Nanobody design against a PemK/MazF family toxin

The target was a type II toxin-antitoxin system PemK/MazF family toxin from Bacillales.

Target sequence: MKPGEIYDLYFPFKTPIKPGQEMGKIRPALILAVSSSGTALALSLKITGTGPTSEYPYRIPIFFWRDANLDKPSYVELDTEMPIRIISRQYPRGELKPADFNNVLKEYRKYKLG

Starting nanobody (VHH), numbered sequentially along the chain: QVQLQESGGGLVQPGGSLRLSCAASGFTVGDYFMSWVRQAPGEGREWVSSILPIVDVTWYADSVKGRFTIARDNVKNTLYLLMDSLKSDDTAVYYCAKEGGKIGGRPQYYWGQGTQVTVSS

Here is the predicted structure of the unmutated complex.
């Protein structure tokens, strides 16, 4: 697992309502950074097929989404930071081209500092 | 209850060094986006450095890059700013800032009371 890679990760729903209901969903996530310490943790951002709106203004386009092995125009959600545990047997479903990853890093920094 | 206590400021000559500390309580520093911000008299706030949650990725303003180092100690629950090669332009009150909740998707921040750094000959 390295920065710029995309993984399909399971995201549990916050509150299961009733028996038999789905407990979560698998969603693509961009690896923003990985811990260099012994914690085996990474910081991720969710990827969505839905573009920015006034309610969700922090969705950044992935211009080379086909090259990242995404099946439609997709966006990185800058405000969806989530820690994940690095598991050695996981394989990425894709990787952002450097131009897209650098754009995400620039916009993420602007979002955090802004 | 979130609390941030800065310390370690003082008077230092140009070229000198200082270590600022930010003792935190009510949260774990390693779990949050943490920053140092400074304000010189009569000026607006200037971002200095940040460290990302969970990972050890650090960011620096161009004006301090190569001279300042942000670090954290999760055992002591403390954020540090190591300042080397200090210049008169570094004179300011230095604040520790913790990312809090979000209002309209925008990150909000908690601030400490600050510690004064004065660089003068």
């Amino acid at each position: 697992m390295k920065p710029g890679e995309i993984y399909d990760l399971y995201f549990p729903f916050k509150t299961p309502i009733k028996p038999g209901q789905e407990m979560g969903k698998i969603r693509p996530a961009l690896i923003l950074a990985v811990s260099s310490s012994g914690t085996a943790l990474a910081l991720s951002l969710k990827i969505t097929g839905t573009g920015p709106t006034s309610e969700y203004p922090y969705r950044i386009p992935i211009f080379f989404w086909r090259d990242a092995n995404l099946d439609k125009p997709s966006y990185v959600e800058l405000d969806t930071e989530m820690p994940i545990r690095i598991i050695s047997r996981q394989y990425p479903r894709g990787e952002l081209k450097p131009a897209d990853f650098n754009n995400v890093l620039k916009e993420y920094r602007k979002y955090k500092l802004g | 209850q979130v609390q941030l206590q800065e310390s370690g400021g003082g008077l230092v000559q140009p070229g000198g060094s200082l270590r600022l500390s930010c003792a935190a309580s009510g949260f774990t520093v390693g779990d949050y986006f943490m920053s140092w911000v400074r304000q010189a008299p009569g000026e607006g706030r200037e971002w200095v450095s940040s460290i990302l949650p969970i990972v050890d990725v650090t960011w620096y303003a161009d004006s301090v890059k190569g001279r300042f180092t942000i670090a954290r100690d999760n055992v002591k629950n403390t954020l540090y700013l190591l300042m080397d090669s200090l210049k008169s332009d570094d004179t300011a009150v230095y604040y520790c800032a913790k990312e809090g909740g979000k209002i309209g998707g925008r990150p909000q921040y908690y601030w400490g009371q600050g510690t004064q750094v004065t660089v003068s000959s």

All structures, and whether each mutation helped or hurt binding, were computed predictions that no experiment checked.

The first candidate carried Pro53→Ala in the binder's CDR2 and ranked worse than the starting design, which remained the reference, the best design so far. Proline had rested against target Leu43, whereas alanine made no consistent contact. Binder Phe33 also lost target Leu113 and binder Ile54 lost target Pro83, although binder Tyr109 gained packing against target Lys112 and Leu113. The proline ring may have both supplied a nonpolar contact and held the loop in shape.

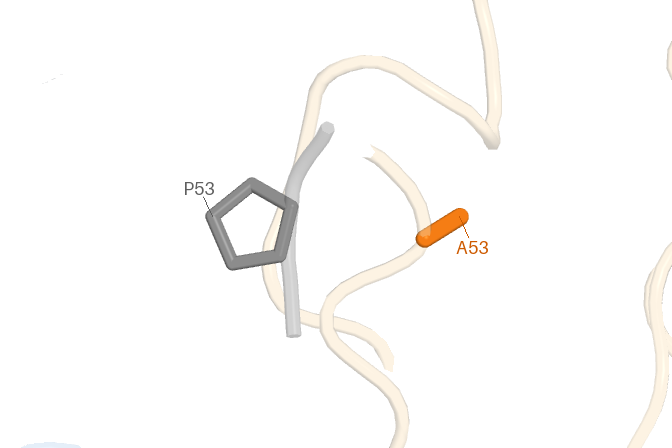
Pro53→Ala is shown with the old binder laid onto the new pose, the old side chain gray and the new one orange; target residues, blue in other close-ups, are too distant to be drawn. Each close-up shows one of several predicted models, with close polar atoms joined by dashes; the text goes by what most predictions agree on, which may be fewer bonds.

Arg106→Val, in CDR3, gave a better predicted binder and became the reference. Arginine had only grazed target Tyr58 and Gly114, and valine had no steady partner, so direct contacts did not explain the gain. Nearby, binder Lys102 gained packing against target Tyr58 and Tyr111 and a hydrogen bond to the Tyr111 backbone, while binder Pro107 came away from Tyr111. Replacing a long, charged side chain with a short, branched one may have let the loop seat Lys102 more favorably.

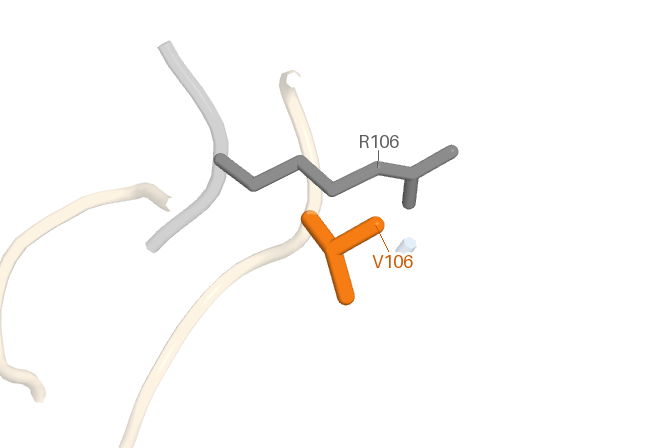
Arg106→Val is shown with the old binder laid onto the new pose and no target residue near enough to draw.

With Val106 in place, the CDR2 mutation Ile54→Tyr ranked better and was carried forward, so the reference now held both changes. Isoleucine had lain against target Leu41, Leu43 and Pro83. Tyrosine kept Leu43 and Pro83 and reached Met82 in place of Leu41. All these target side chains are nonpolar, and a broad aromatic ring probably covered the patch more fully than isoleucine had.

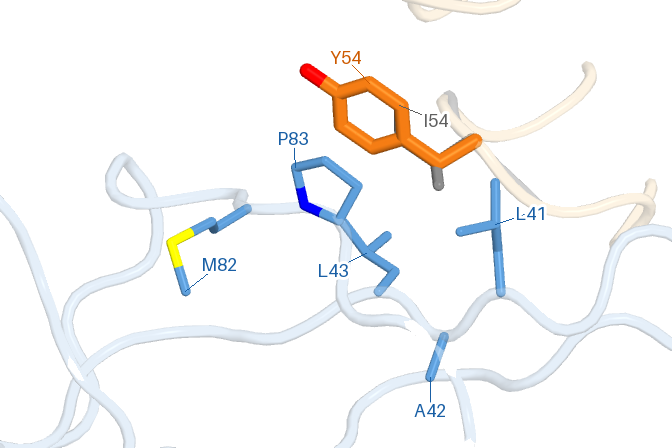
Ile54→Tyr is shown with target Leu41, Ala42, Leu43, Met82 and Pro83.

At the next CDR2 position, Val55→Leu was expected to reduce affinity sharply. Valine had nestled among target Ala33, Val34, Ser35, Ala42 and Leu43, mostly strand residues. Leucine touched much the same set, exchanging Ser35 for Leu41, but binder Leu52 lost its contact with Tyr108 on the target helix. Since both side chains are hydrophobic, size or shape was the likely problem: the longer leucine may have propped the loop away from the surface.

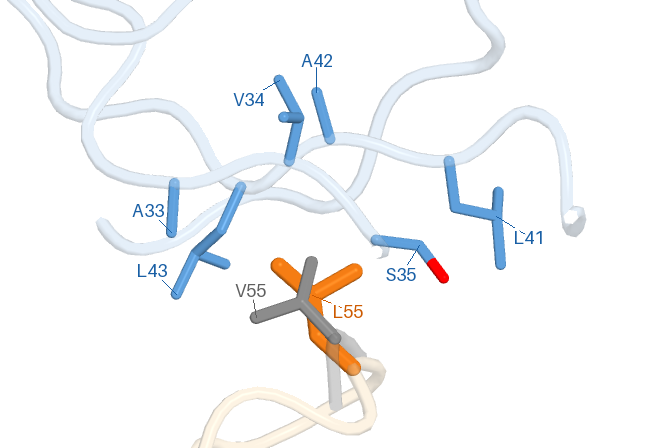
Val55→Leu is shown with target Ala33, Val34, Ser35, Leu41, Ala42 and Leu43.

Phe33→Pro, in CDR1, ranked far worse than the reference. The phenyl ring had leaned on Lys112 and Leu113 of the target helix, and the proline candidate could not be placed reliably on the target. Losing the ring's nonpolar surface was a plausible cause, perhaps compounded by the restrictions that proline puts on a backbone.

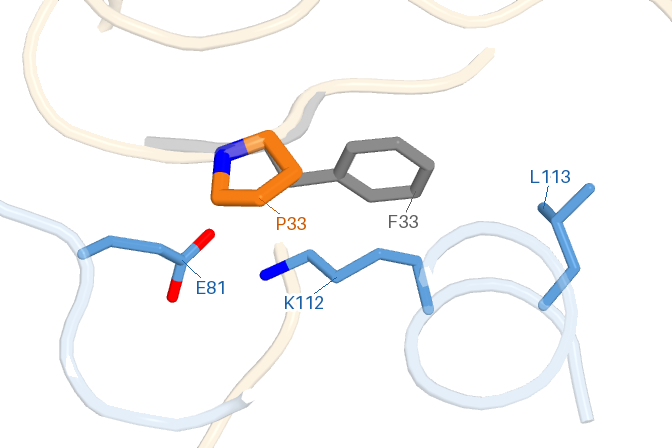
Phe33→Pro is shown with the variant laid onto the earlier design's pose, beside target Glu81, Lys112 and Leu113.

The candidate with Tyr54→Gln in CDR2 was a much poorer predicted binder. Of tyrosine's target partners, Leu43, Met82 and Pro83, glutamine retained only Pro83, and neighboring binder Pro53 lost its hold on Leu43 as well. A flexible side chain ending in a polar amide appeared to be a poor substitute for a ring on this hydrophobic surface.

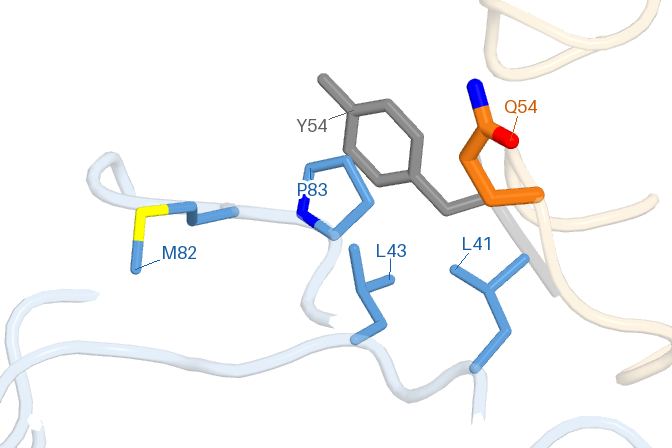
Tyr54→Gln is shown with target Leu41, Leu43, Met82 and Pro83.

Tyr54→Gly, at the same position, also ranked far worse. The modelling gave no dependable arrangement of the complex, so new contacts could not be read. Glycine removed the entire side chain that had covered target Leu43, Met82 and Pro83, and its backbone freedom may also have loosened CDR2.

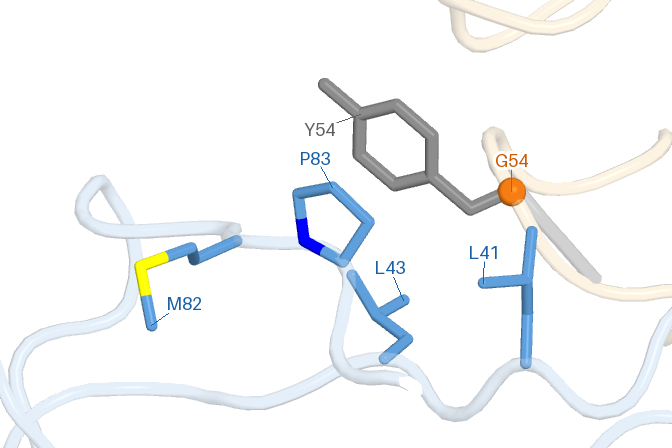
Tyr54→Gly is shown with the variant laid onto the earlier design's pose, beside target Leu41, Leu43, Met82 and Pro83.

In CDR3, Pro107→Arg left the ranking essentially unchanged and was not adopted. Proline had touched target Gly114. Arginine instead lay along target Tyr111 and formed hydrogen bonds with its side chain and backbone, but it also brought a positive charge close to target Lys112. Repulsion and the cost of ordering a long side chain may have cancelled the benefit of the new bonds.

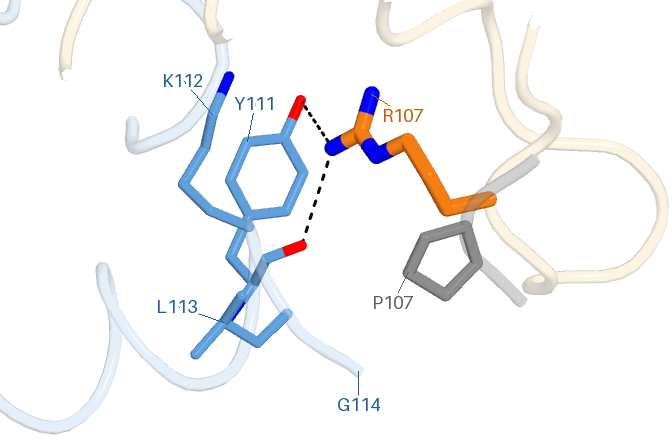
Pro107→Arg is shown with target Tyr111, Lys112, Leu113 and Gly114.

Val55→Arg in CDR2 produced a far poorer predicted binder. Arginine kept target Ala33 and Val34 but lost Ser35, Ala42 and Leu43, and the nanobody shifted on the target. Binder Leu52 now met target Leu32 and Ala33, and binder Tyr54 met target Ser35. Meanwhile, binder Trp59 parted from target Tyr108 and Leu113, and binder Lys102 from target Tyr58. As with leucine, the site seemed unable to take a longer side chain without disturbing other contacts, and a charge probably suited its largely nonpolar surroundings badly.

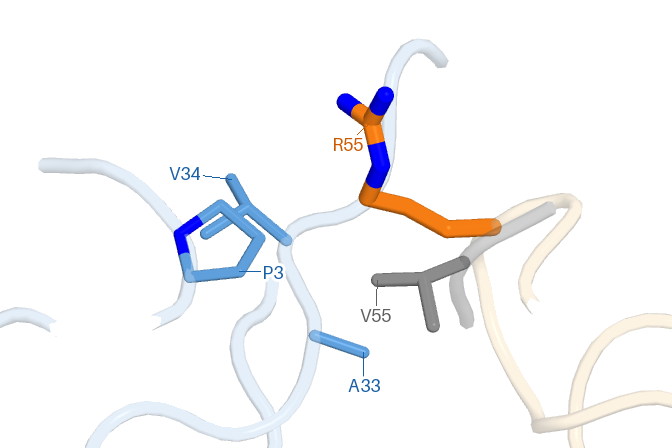
Val55→Arg is shown with the old binder laid onto the new pose, beside target Pro3, Ala33 and Val34.

Ser50→Phe, also in CDR2, was expected to reduce affinity greatly. Serine had only brushed target Leu113, while phenylalanine pressed against both Arg109 and Leu113. Other contacts appeared too: binder Trp47 formed a hydrogen bond to the target Leu113 backbone, and binder Glu99 and Pro107 settled against target Lys112 and Tyr111, respectively. However, binder Trp47 lost target Arg109, binder Val55 lost target Ala33, and binder Trp59 lost target Tyr108. The added ring probably acted as a wedge, disrupting packing that was worth more than the contacts it created.

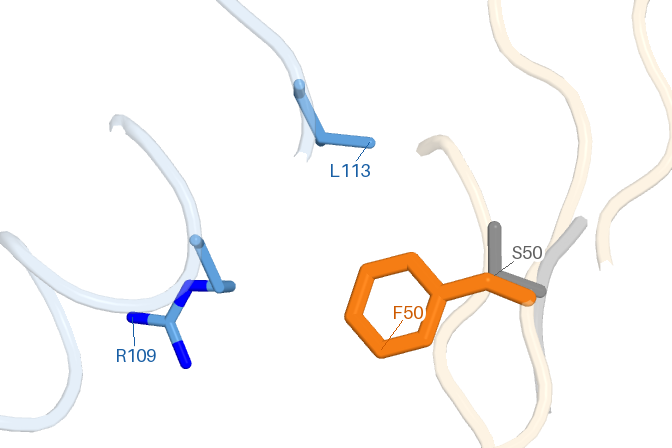
Ser50→Phe is shown with target Arg109 and Leu113.

The CDR1 mutation Phe33→Glu ranked far below the reference. No trustworthy binding geometry emerged once the ring against target Lys112 and Leu113 was gone. A carboxylate might seem a natural partner for lysine, but binder Glu99 already paired with Lys112 in the reference. Position 33 more likely served to cover the leucine and the hydrocarbon stem of the lysine, a job for which glutamate is ill suited.

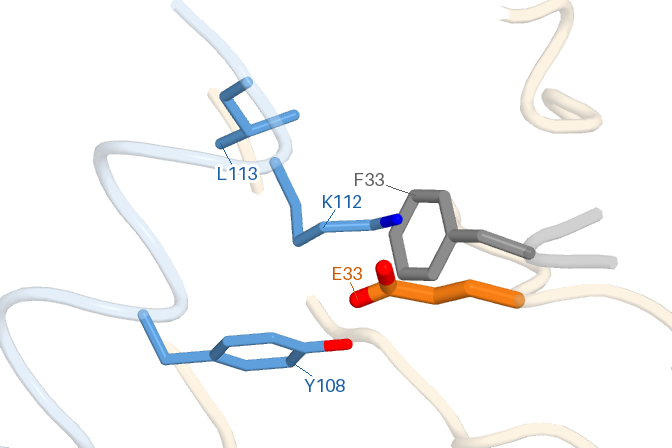
Phe33→Glu is shown with target Tyr108, Lys112 and Leu113.

With Trp59→Arg in CDR2, the nanobody became a much poorer predicted binder. Tryptophan had spanned Tyr108, Arg109 and Leu113 on the target helix, whereas the arginine candidate's position on the target was uncertain. The mutation removed a wide aromatic surface and would have put a positive charge near target Arg109 and Lys112. Either could have contributed.

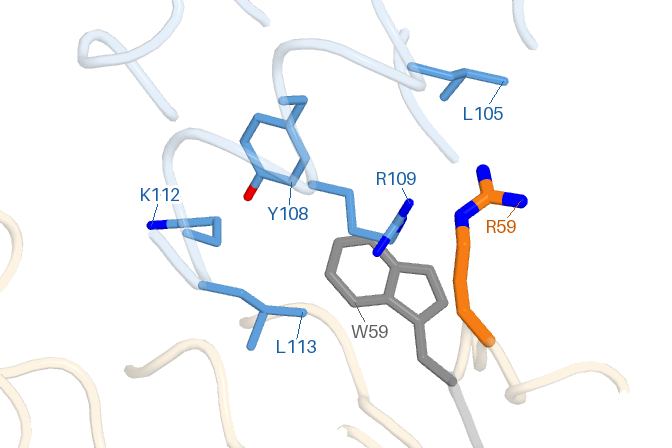
Trp59→Arg is shown with target Leu105, Tyr108, Arg109, Lys112 and Leu113.

Tyr54→Lys in CDR2 was expected to cause a large drop in affinity. Like glutamine, lysine held on to target Pro83 but gave up Leu43 and Met82, and binder Val55 also lost target Ala33. Its slim chain and charged tip apparently could not replace the flat face of a ring. Together with the isoleucine, glutamine and glycine results, this suggested that the position rewarded broad nonpolar coverage.

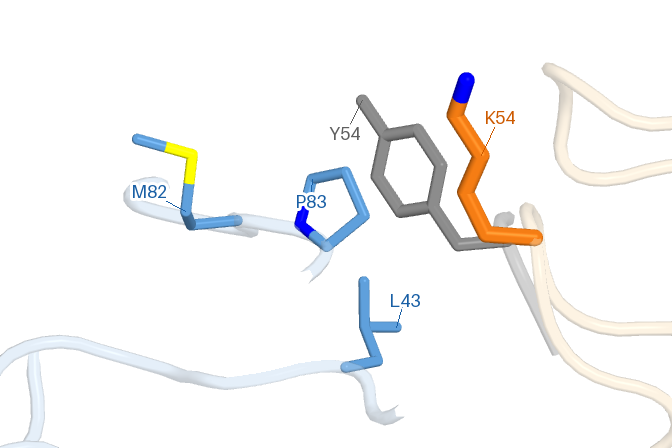
Tyr54→Lys is shown with target Leu43, Met82 and Pro83.

Gly105→Ser, in CDR3, ranked far worse. Glycine had made only glancing contact with target Tyr58, and the serine candidate yielded no reliable model of the complex, so the contacts did not account for the size of the loss. Glycine can adopt backbone angles that are unfavorable for other residues, and the loop may have needed that freedom here.

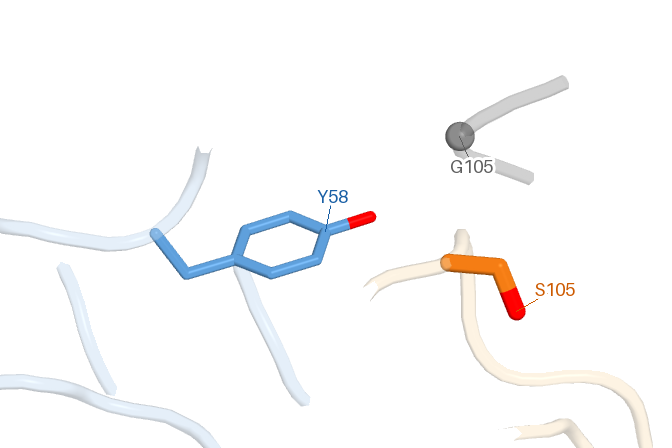
Gly105→Ser is shown with the variant laid onto the earlier design's pose, beside target Tyr58.

The candidate carrying Phe33→Ala in CDR1 was a far poorer predicted binder. Where phenylalanine had covered target Lys112 and Leu113, alanine scarcely reached Lys112, and binder Pro53 lost target Leu43. Because alanine brings neither a charge nor proline's backbone constraint, this result pointed more directly to the missing ring as the cause.

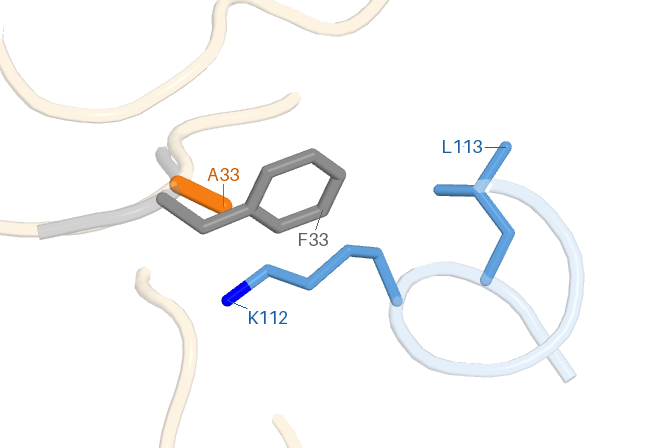
Phe33→Ala is shown with target Lys112 and Leu113.

Asp56→Leu in CDR2 ranked worse than the reference. Aspartate had formed a hydrogen bond with target Ser37, while leucine merely skimmed the target loop of Ser35, Ser36 and Ser37. Although the preceding binder residues lay on largely hydrophobic surface, this one faced hydroxyl groups. The mutation probably sacrificed a useful polar bond and got little packing in return.

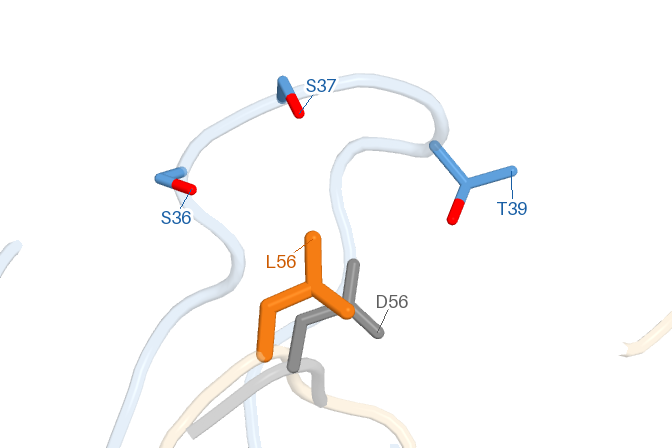
Asp56→Leu is shown with target Ser36, Ser37 and Thr39.

Glu99→Asp in CDR3 was expected to leave affinity about the same, and the reference kept glutamate. Both acids formed a salt bridge with target Lys112, although aspartate also sat near the like charge of target Glu81. Preserving the charge pair seemed to matter more than side-chain length, though no uncharged replacement tested the value of the bridge itself.

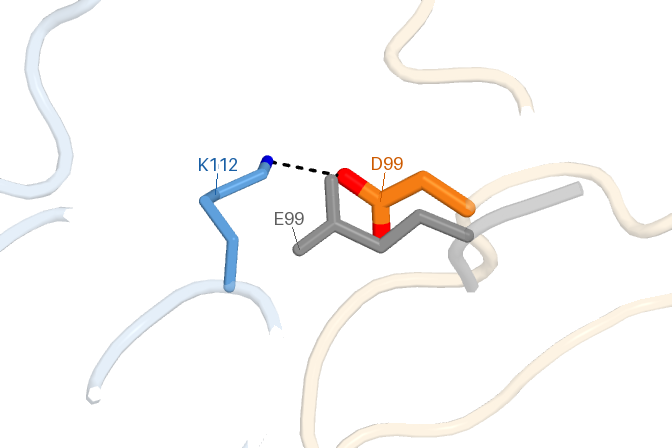
Glu99→Asp is shown with target Lys112.

Phe33→Ser in CDR1 ranked much worse. Its contacts resembled those of alanine: target Leu113 was lost, target Lys112 was only faintly touched, and binder Pro53 separated from target Leu43. A small polar side chain appeared to offer nothing that could make up for the ring.

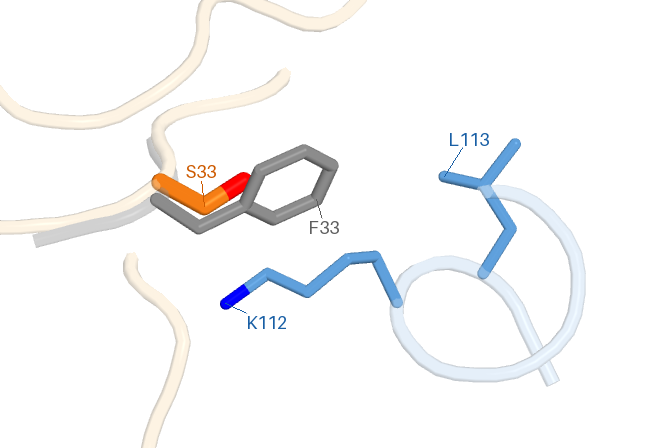
Phe33→Ser is shown with target Lys112 and Leu113.

Phe33→Tyr, at the same site, was expected to reduce affinity markedly. Tyrosine kept target Lys112 and Leu113 and added Tyr108, while binder Val55, Trp59 and Glu99 gained packing against target Leu41, Leu105 and Lys112, respectively. Yet in CDR2, Leu52 lost target Tyr108, Tyr54 lost target Leu43, and Val55 lost target Ala33. The extra hydroxyl may have crowded a closely fitted spot or been buried without a partner. Aromatic character alone was apparently not enough.

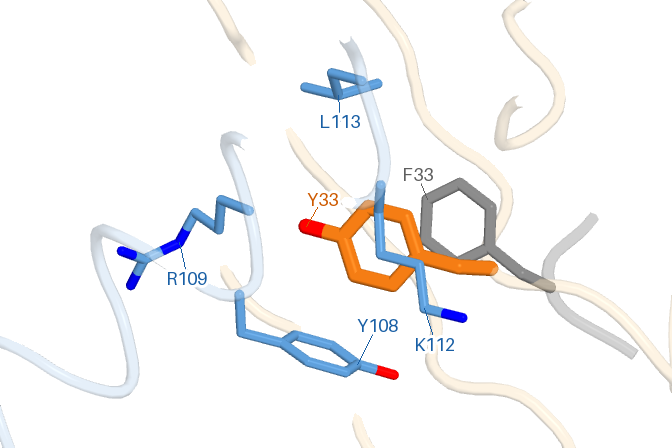
Phe33→Tyr is shown with target Tyr108, Arg109, Lys112 and Leu113.

The best design overall combined Arg106→Val and Ile54→Tyr. It ranked far better than the starting nanobody, and its interface was predicted with moderate confidence.

Final sequence: QVQLQESGGGLVQPGGSLRLSCAASGFTVGDYFMSWVRQAPGEGREWVSSILPYVDVTWYADSVKGRFTIARDNVKNTLYLLMDSLKSDDTAVYYCAKEGGKIGGVPQYYWGQGTQVTVSS

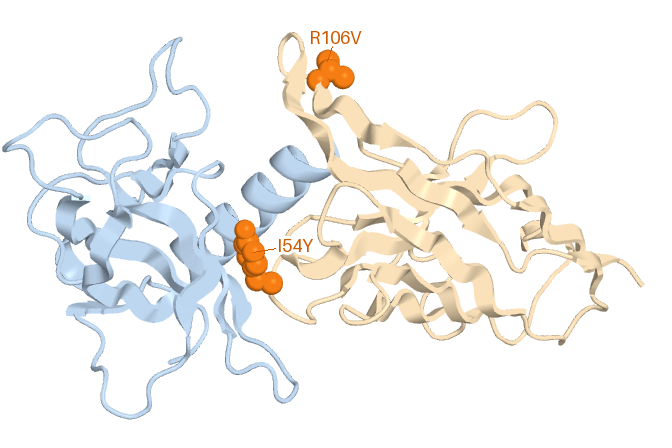
The whole final complex is shown with the target pale blue, the binder pale orange, and the changed side chains, Tyr54 and Val106, as orange spheres.

The predictions favored a binder that covered two target surfaces with closely fitted, mostly nonpolar side chains. On the patch around target Ala33, Leu43, Met82 and Pro83, they preferred a CDR2 with proline at 53, a broad aromatic ring at 54 and a compact valine at 55, followed by a hydrogen-bond acceptor at 56 for target Ser37. On the target helix from Tyr108 to Leu113, they preferred binder Phe33 and Trp59, with a small residue at 50 leaving room for the packing of Trp59 and framework Trp47. In CDR3, either acid at 99 paired with target Lys112, Lys102 lay against target Tyr58 and Tyr111, and the favored loop had glycine at 105 and valine at 106.

The predictions argued against replacing binder Phe33, even with tyrosine, and against glycine or flexible polar side chains at 54, longer ones at 55, bulk at 50, leucine at 56, arginine at 59 and serine at 105. Arginine at 107, near the positively charged target helix, brought no net benefit. Extra contacts were not a dependable sign of improvement, particularly when they came at the expense of the packing of neighboring CDR2 residues.